# Shaping a nanobody against a plasmid stabilization protein

Our target is a plasmid stabilization protein from Bacteria candidate phyla.

Here is its sequence: MQIRYHKNFEKHFRLLPEKLKQKTKFIIARFIQEPTHSSLRNHPLTGRLKGKRAISVTGNLRIIFEEYNNYVIVLMLDIGTHNQIY

And here is our starting nanobody: QVQLVESGGGLVQAGGSLRLSCAASGFTISTYIIYWYRQAPGKEREWVAAINAFDGLTEYADSVKGRFTISRDNAKNTVYLQMNSLKPEDTAVYYCYVYYGRKYWGQGTQVTVSA

This is the structural model for those sequences.
């Protein structure tokens, strides 16, 4: 798996409180190791985000991403709360 | 061959403590997340704790926070679960788990907490 980070992801990650940065790092490590782990709640998005997927960092905080060729390449597009992303 | 072997289970009175070990072989834990799960009789297997062996970051189920501590020793290729303030509800078979290209489970170790 090769992960690339969009500028929006990097910007919004840097603005997170330290506790949420640590949680996000753990979730990314889990995703790299097992992208289908049930706790990630990995699912496709619809509407204006069609073609993108989400995983949960917390109940409200999530990562938006795209994957190619069965997780060979992953682009981390953004991180934010439901209201910030939708 | 990837293998996980749990040990340290036993019978303990409520309020007591136990330390479980998960010895890994066939891979090096140092860059992986290792998990503890448990399964009580008649219940589904539930997640207990996880550690990223690379940086030592941990996660806990709400039911064990403040009572259980997951740790690792990368030199021994081993993960530990320190269980304090044990309750009868903690009675279960405890399993360690890793995803290493596929799912690997240990054989489990029985923990029994008597009232």

Every structure and binding effect we discuss is computed, and none is measured.

## CDR1 against the target helix

We begin with I33V in the binder's CDR1, numbering each chain sequentially. The predicted verdict is greatly reduced binding. In the starting design, I33 nestles against target F26, A29 and R30 and makes a backbone hydrogen bond to target Q33. Valine is just one carbon smaller, yet with it the binder cannot be placed reliably on the target. We can infer that this spot needs the full reach of isoleucine. The starting design remains the baseline, meaning the best design so far.

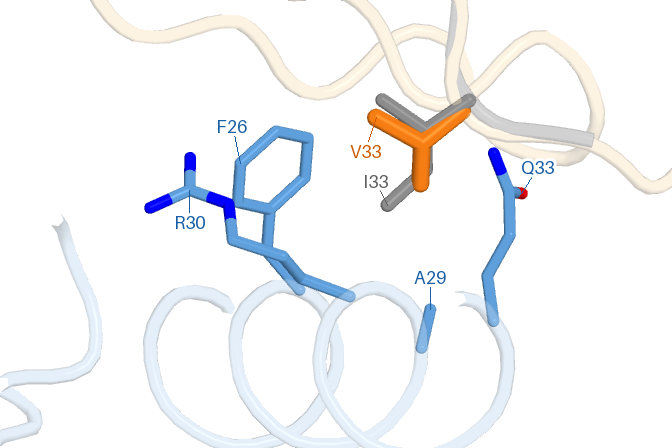
Binder I33V beside target F26, A29, R30 and Q33, with the old side chain gray, the new one orange and the target's residues blue. In every panel, a dashed line is a polar contact in that particular model; some don't hold up in repeat predictions, and the text doesn't count them.

## CDR2 around target F26

The next trial pairs I51N with T58R in CDR2. In terms of binding, they presumably make the binder far inferior to the baseline. Both original residues only graze target F26, and the variant has no dependable binding geometry, so contacts tell us little. Perhaps these positions help shape the loop, but we cannot divide the blame between them.

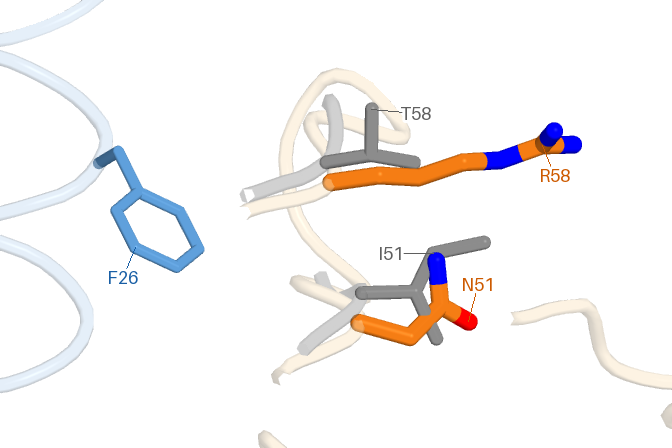
Binder I51N and T58R near target F26.

Now take T58I alone. In our calculations, it is predicted to weaken binding sharply. Again the complex is too uncertain to read, and threonine's glancing contact with target F26 hardly accounts for that. Isoleucine keeps the branching but lacks the hydroxyl, so threonine may have a structural job within the binder. We keep T58.

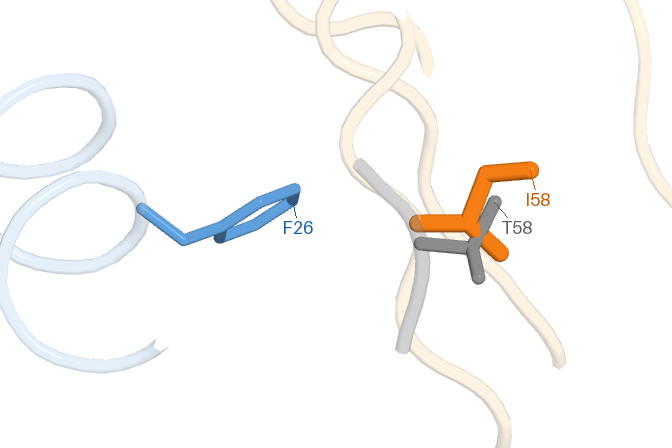
Binder T58I near target F26.

## CDR3 and the polar contacts

This trial combines E59Q in CDR2 with Y99F in CDR3. The resulting binder is predicted to roughly match the baseline. Binder E59 forms salt bridges with target K23 and R30 and leans on F26. Neutral glutamine gives up the bridges, but keeps the F26 contact and hydrogen bonds to R30, which may compensate. Binder F99, like the tyrosine, rests on target Q33 and E34 with a backbone hydrogen bond to Q33. The baseline stays as it is.

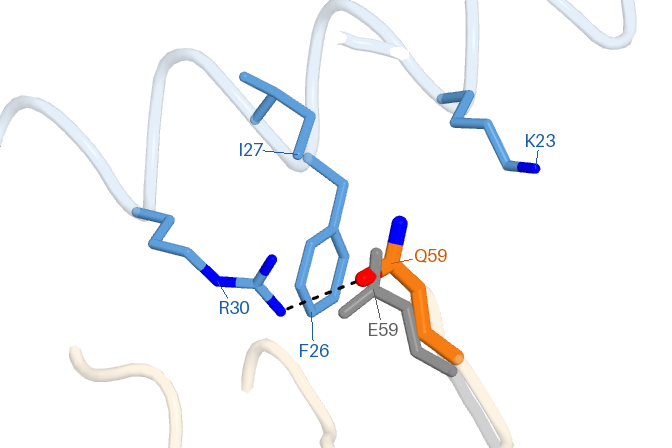
Binder E59Q with target K23, F26, I27 and R30.

Next, Y99F appears with Y32K in CDR1. With this pair, predicted affinity for the target increases. The contacts don't show why: binder position 32 lies against target Q33 before and after, and position 99 keeps its interactions. Lysine's positive charge might suit the neighbourhood of target E34, although no salt bridge appears and this trial cannot separate the substitutions. Both enter the new baseline.

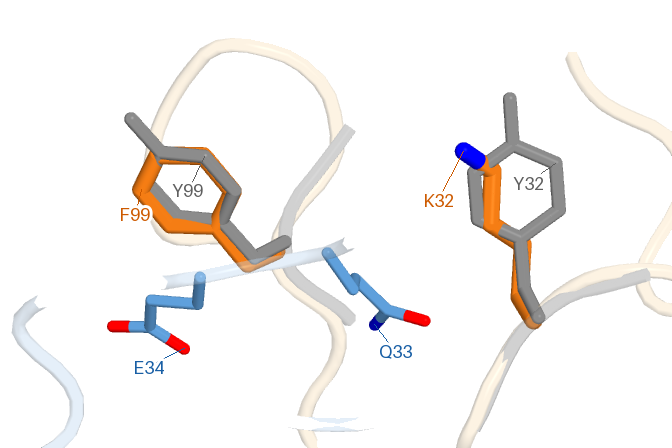
Binder Y99F and Y32K with target Q33 and E34.

## The helical surface from target Q22 to R30

Back in CDR2, we try L57Y. Under this variant, interaction with the target is expected to be favoured. In the baseline, leucine sits against target F26, whereas tyrosine spans both F26 and Q22. Binder A50 loses its own contact with F26, but the broad aromatic ring plausibly more than repays that by covering more of the helix. We carry Y57 forward.

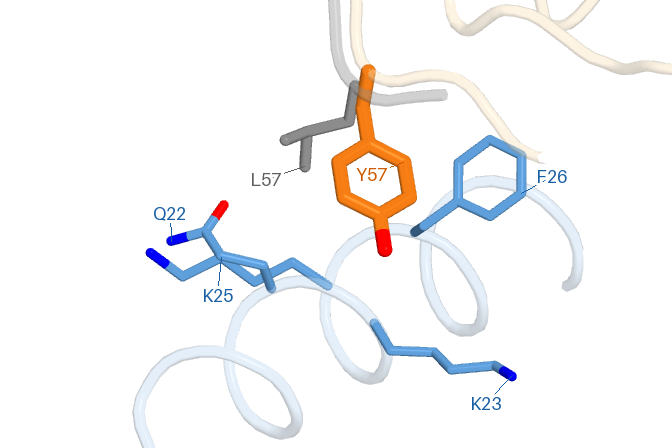
Binder L57Y with target Q22, K23, K25 and F26.

What about Y35D in CDR1? The computed verdict is improved binding. Tyrosine hydrogen bonds to target R30 and touches target H37. Aspartate exchanges those contacts for a salt bridge with R30, while binder E59 loses its bridge to that same residue. So the arginine changes partners, and it seems better served by a negative charge at position 35. D35 joins the baseline.

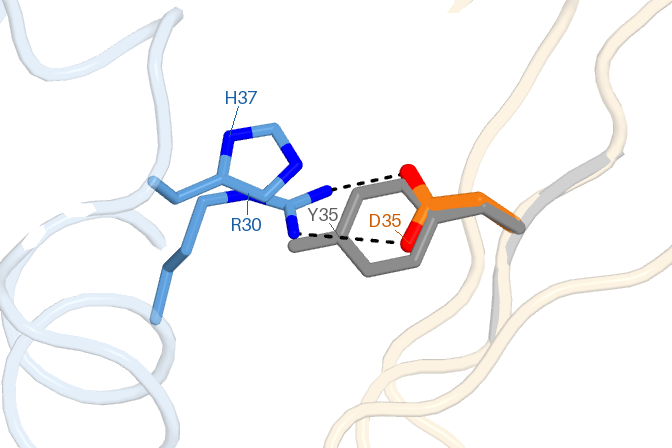
Binder Y35D with target R30 and H37.

## CDR1 and CDR3 along target R30 to H37

Now we restore the CDR3 tyrosine with F99Y. In modelled binding, this puts the binder about on par with the baseline. Either ring lies against target Q33 and E34, and the backbone hydrogen bond to Q33 persists, so the hydroxyl appears dispensable. That points to Y32K as the likelier source of the earlier paired gain, though the binder has changed since then. We stay with F99.

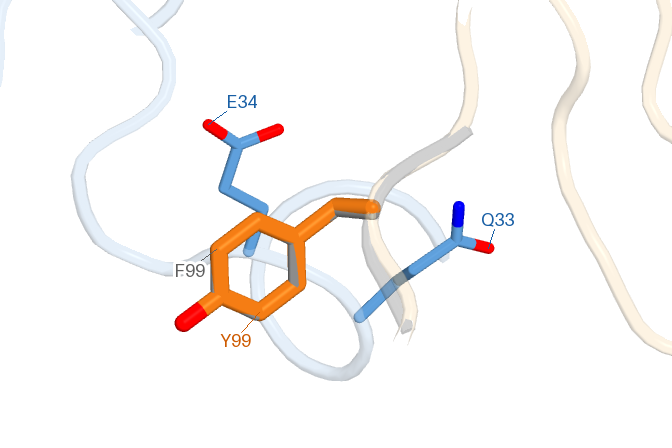
Binder F99Y with target Q33 and E34.

The following trial makes K32Y in CDR1 and Y97T in CDR3. Our calculations predict that together they weaken binding. Position 32 still touches target Q33. Binder Y97, however, hydrogen bonds to target E34, and the much shorter threonine finds no lasting contact. Losing that bond, losing the lysine's charge, or both could be responsible, and we adopt neither substitution.

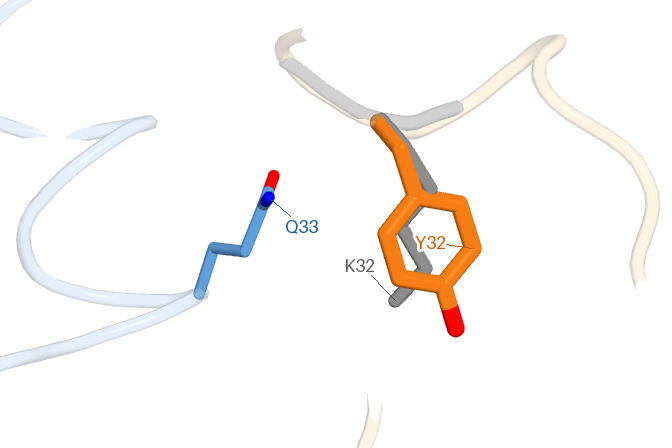
Binder K32Y beside target Q33.

We turn to D35G in CDR1. This binder is predicted to underperform the baseline by a wide margin. Glycine has no side chain to offer target R30, so the salt bridge disappears and the position makes no stable contact. Glycine may also loosen the backbone, but the result fits the idea that this charge pair anchors the interface. D35 stays.

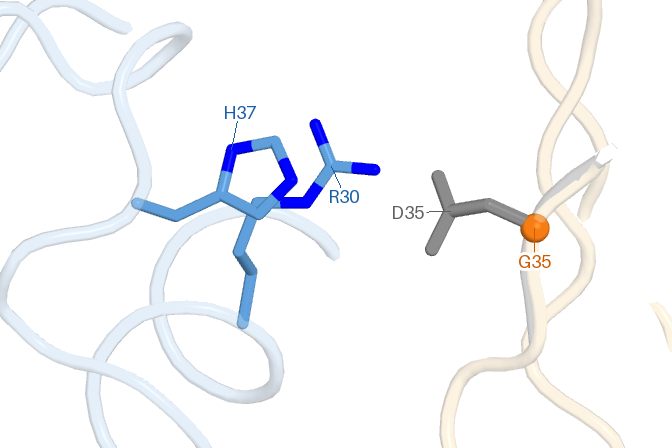
Binder D35G with target R30 and H37.

Next is F99T in CDR3. With this substitution, affinity is expected to decrease. Notice that threonine keeps the contacts with target Q33 and E34, keeps the backbone hydrogen bond, and even adds a hydrogen bond to E34. Those contacts alone don't explain the loss. Since phenylalanine and tyrosine fare alike, a reasonable inference is that a large ring is worth more here than an extra polar bond. We retain F99.

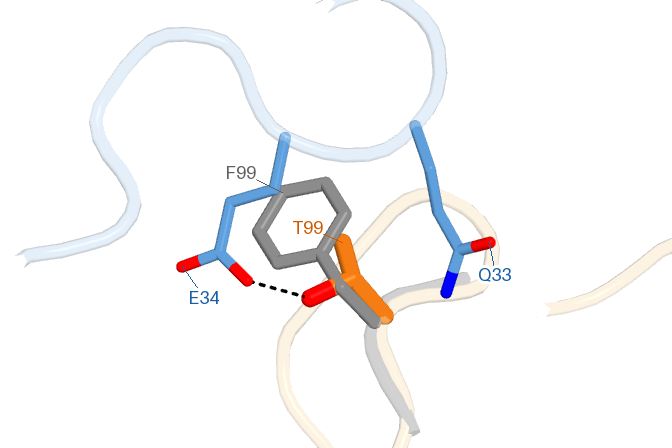
Binder F99T with target Q33 and E34.

Nearby in CDR3, we try Y97P. Here, interaction with the target is predicted to be disfavoured. Proline loses the tyrosine's hydrogen bond to target E34 and makes no persistent contact of its own. Binder F99 also loses its backbone hydrogen bond to target Q33, suggesting that proline's rigid ring distorts the loop. Binder K103 gains a salt bridge with target E34, apparently too little to compensate, and the baseline stands.

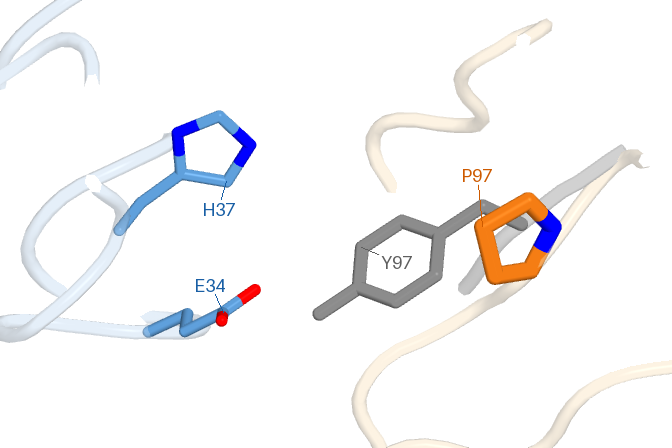
Binder Y97P with target E34 and H37.

## Target F26 and its neighbours

In CDR2, we now make Y57N. The modelled verdict is reduced binding. Tyrosine lies across target Q22 and F26, while the smaller, polar asparagine only brushes them. Together with the leucine comparison, this suggests that the patch rewards a broad packing surface. Y57 remains.

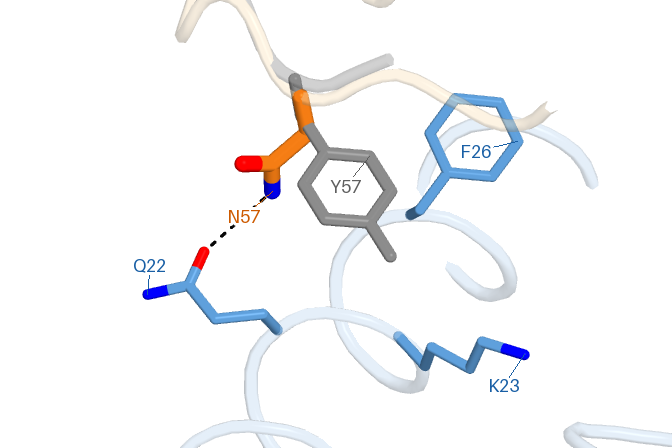
Binder Y57N with target Q22, K23 and F26.

In the same loop, we combine N52I with Y57K. As far as predicted binding goes, this leaves the binder far inferior to the baseline. Isoleucine contacts target F26, as asparagine does, but lysine scarcely reaches Q22 or F26, and its charge may be unwelcome near target K23.

The changes also spread. Binder I33 trades its packing on target F26 for packing on Q33, and binder F99 loses its backbone hydrogen bond to Q33. Meanwhile binder D35 gains a hydrogen bond to target H37, and binder Y97 settles against target E34. The whole interface seems to shift, and we cannot assign that to either substitution alone. Neither is kept.

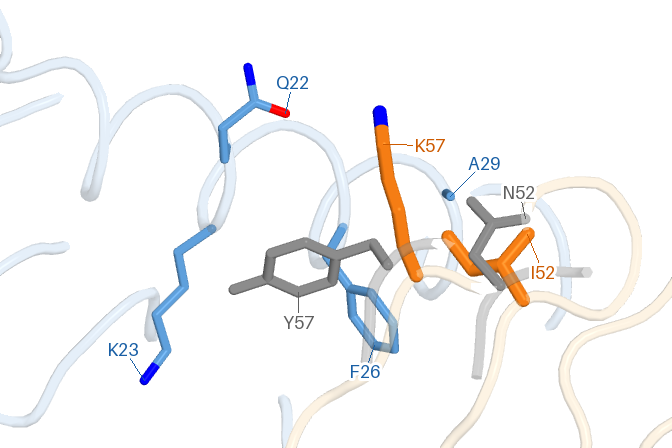
Binder Y57K and N52I with target Q22, K23, F26 and A29.

Now consider E59Q by itself. The calculations predict that it leaves binding essentially unchanged. In this baseline, binder E59 touches target K23 and F26 and forms a salt bridge with K23. Glutamine keeps only the F26 contact. The bridge therefore seems to add little, as often happens when water competes for surface charges. The baseline keeps E59.

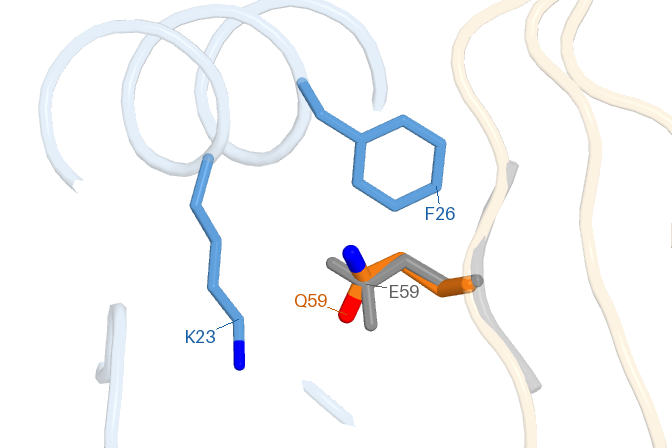
Binder E59Q with target K23 and F26.

In CDR1, we try I33P. This binder is expected to fall far short of the baseline. Isoleucine fits against target F26, A29 and R30, with its backbone bonded to target Q33, while proline yields no trustworthy arrangement of the complex. Proline constrains the backbone and lacks an amide hydrogen, which may matter. But valine has an ordinary backbone and also fares very poorly, so side-chain fit is probably involved too. I33 stays.

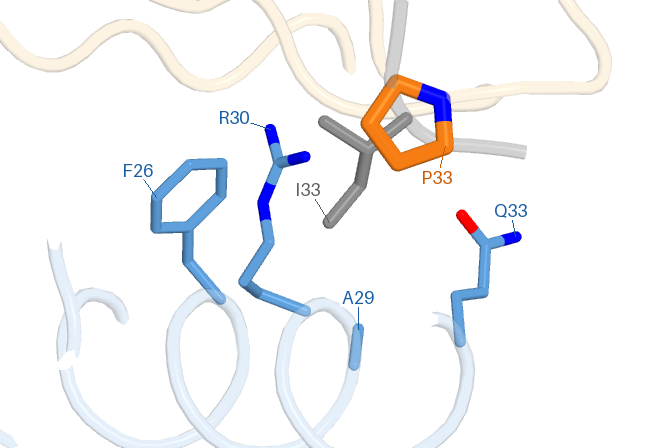
Binder I33P with target F26, A29, R30 and Q33.

## The whole interface

Our best design carries Y32K, Y35D, L57Y and Y99F. It is predicted to bind far better than the starting nanobody, and its interface is modelled with confidence.

Here is its sequence: QVQLVESGGGLVQAGGSLRLSCAASGFTISTKIIDWYRQAPGKEREWVAAINAFDGYTEYADSVKGRFTISRDNAKNTVYLQMNSLKPEDTAVYYCYVFYGRKYWGQGTQVTVSA

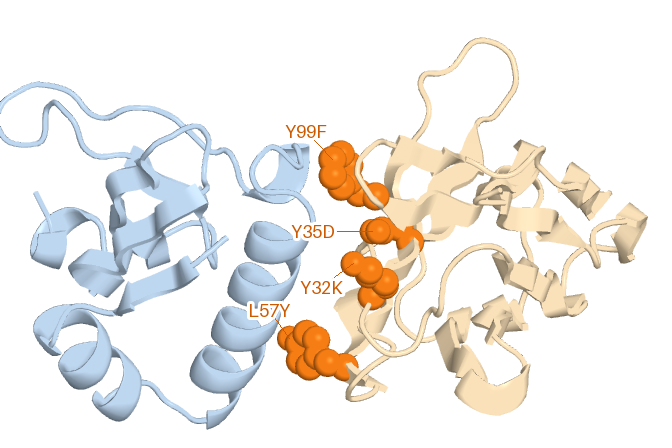
The whole final complex, with the target pale blue, the binder pale orange and the side chains that differ from the start as orange spheres.

So what does this target want? Around target F26, the predictions favour close packing, with isoleucine at binder position 33 and a large aromatic side chain, tyrosine, at 57. Opposite target R30, they favour a negative charge, aspartate, at binder position 35. Along target Q33 and E34, they favour phenylalanine or tyrosine at binder position 99, a hydrogen-bonding tyrosine at 97, and probably lysine at 32. Binder position 59 accepts glutamate or glutamine. Binder N52 on target F26 and framework Y37 on target H37 complete the interface, though neither is tested alone.

The predictions argue against trimming the binder's side chains at 33, 57 or 99, putting glycine at 35, or introducing proline at 33 or 97. They also favour preserving binder T58, and possibly I51, even though these residues hardly meet the target.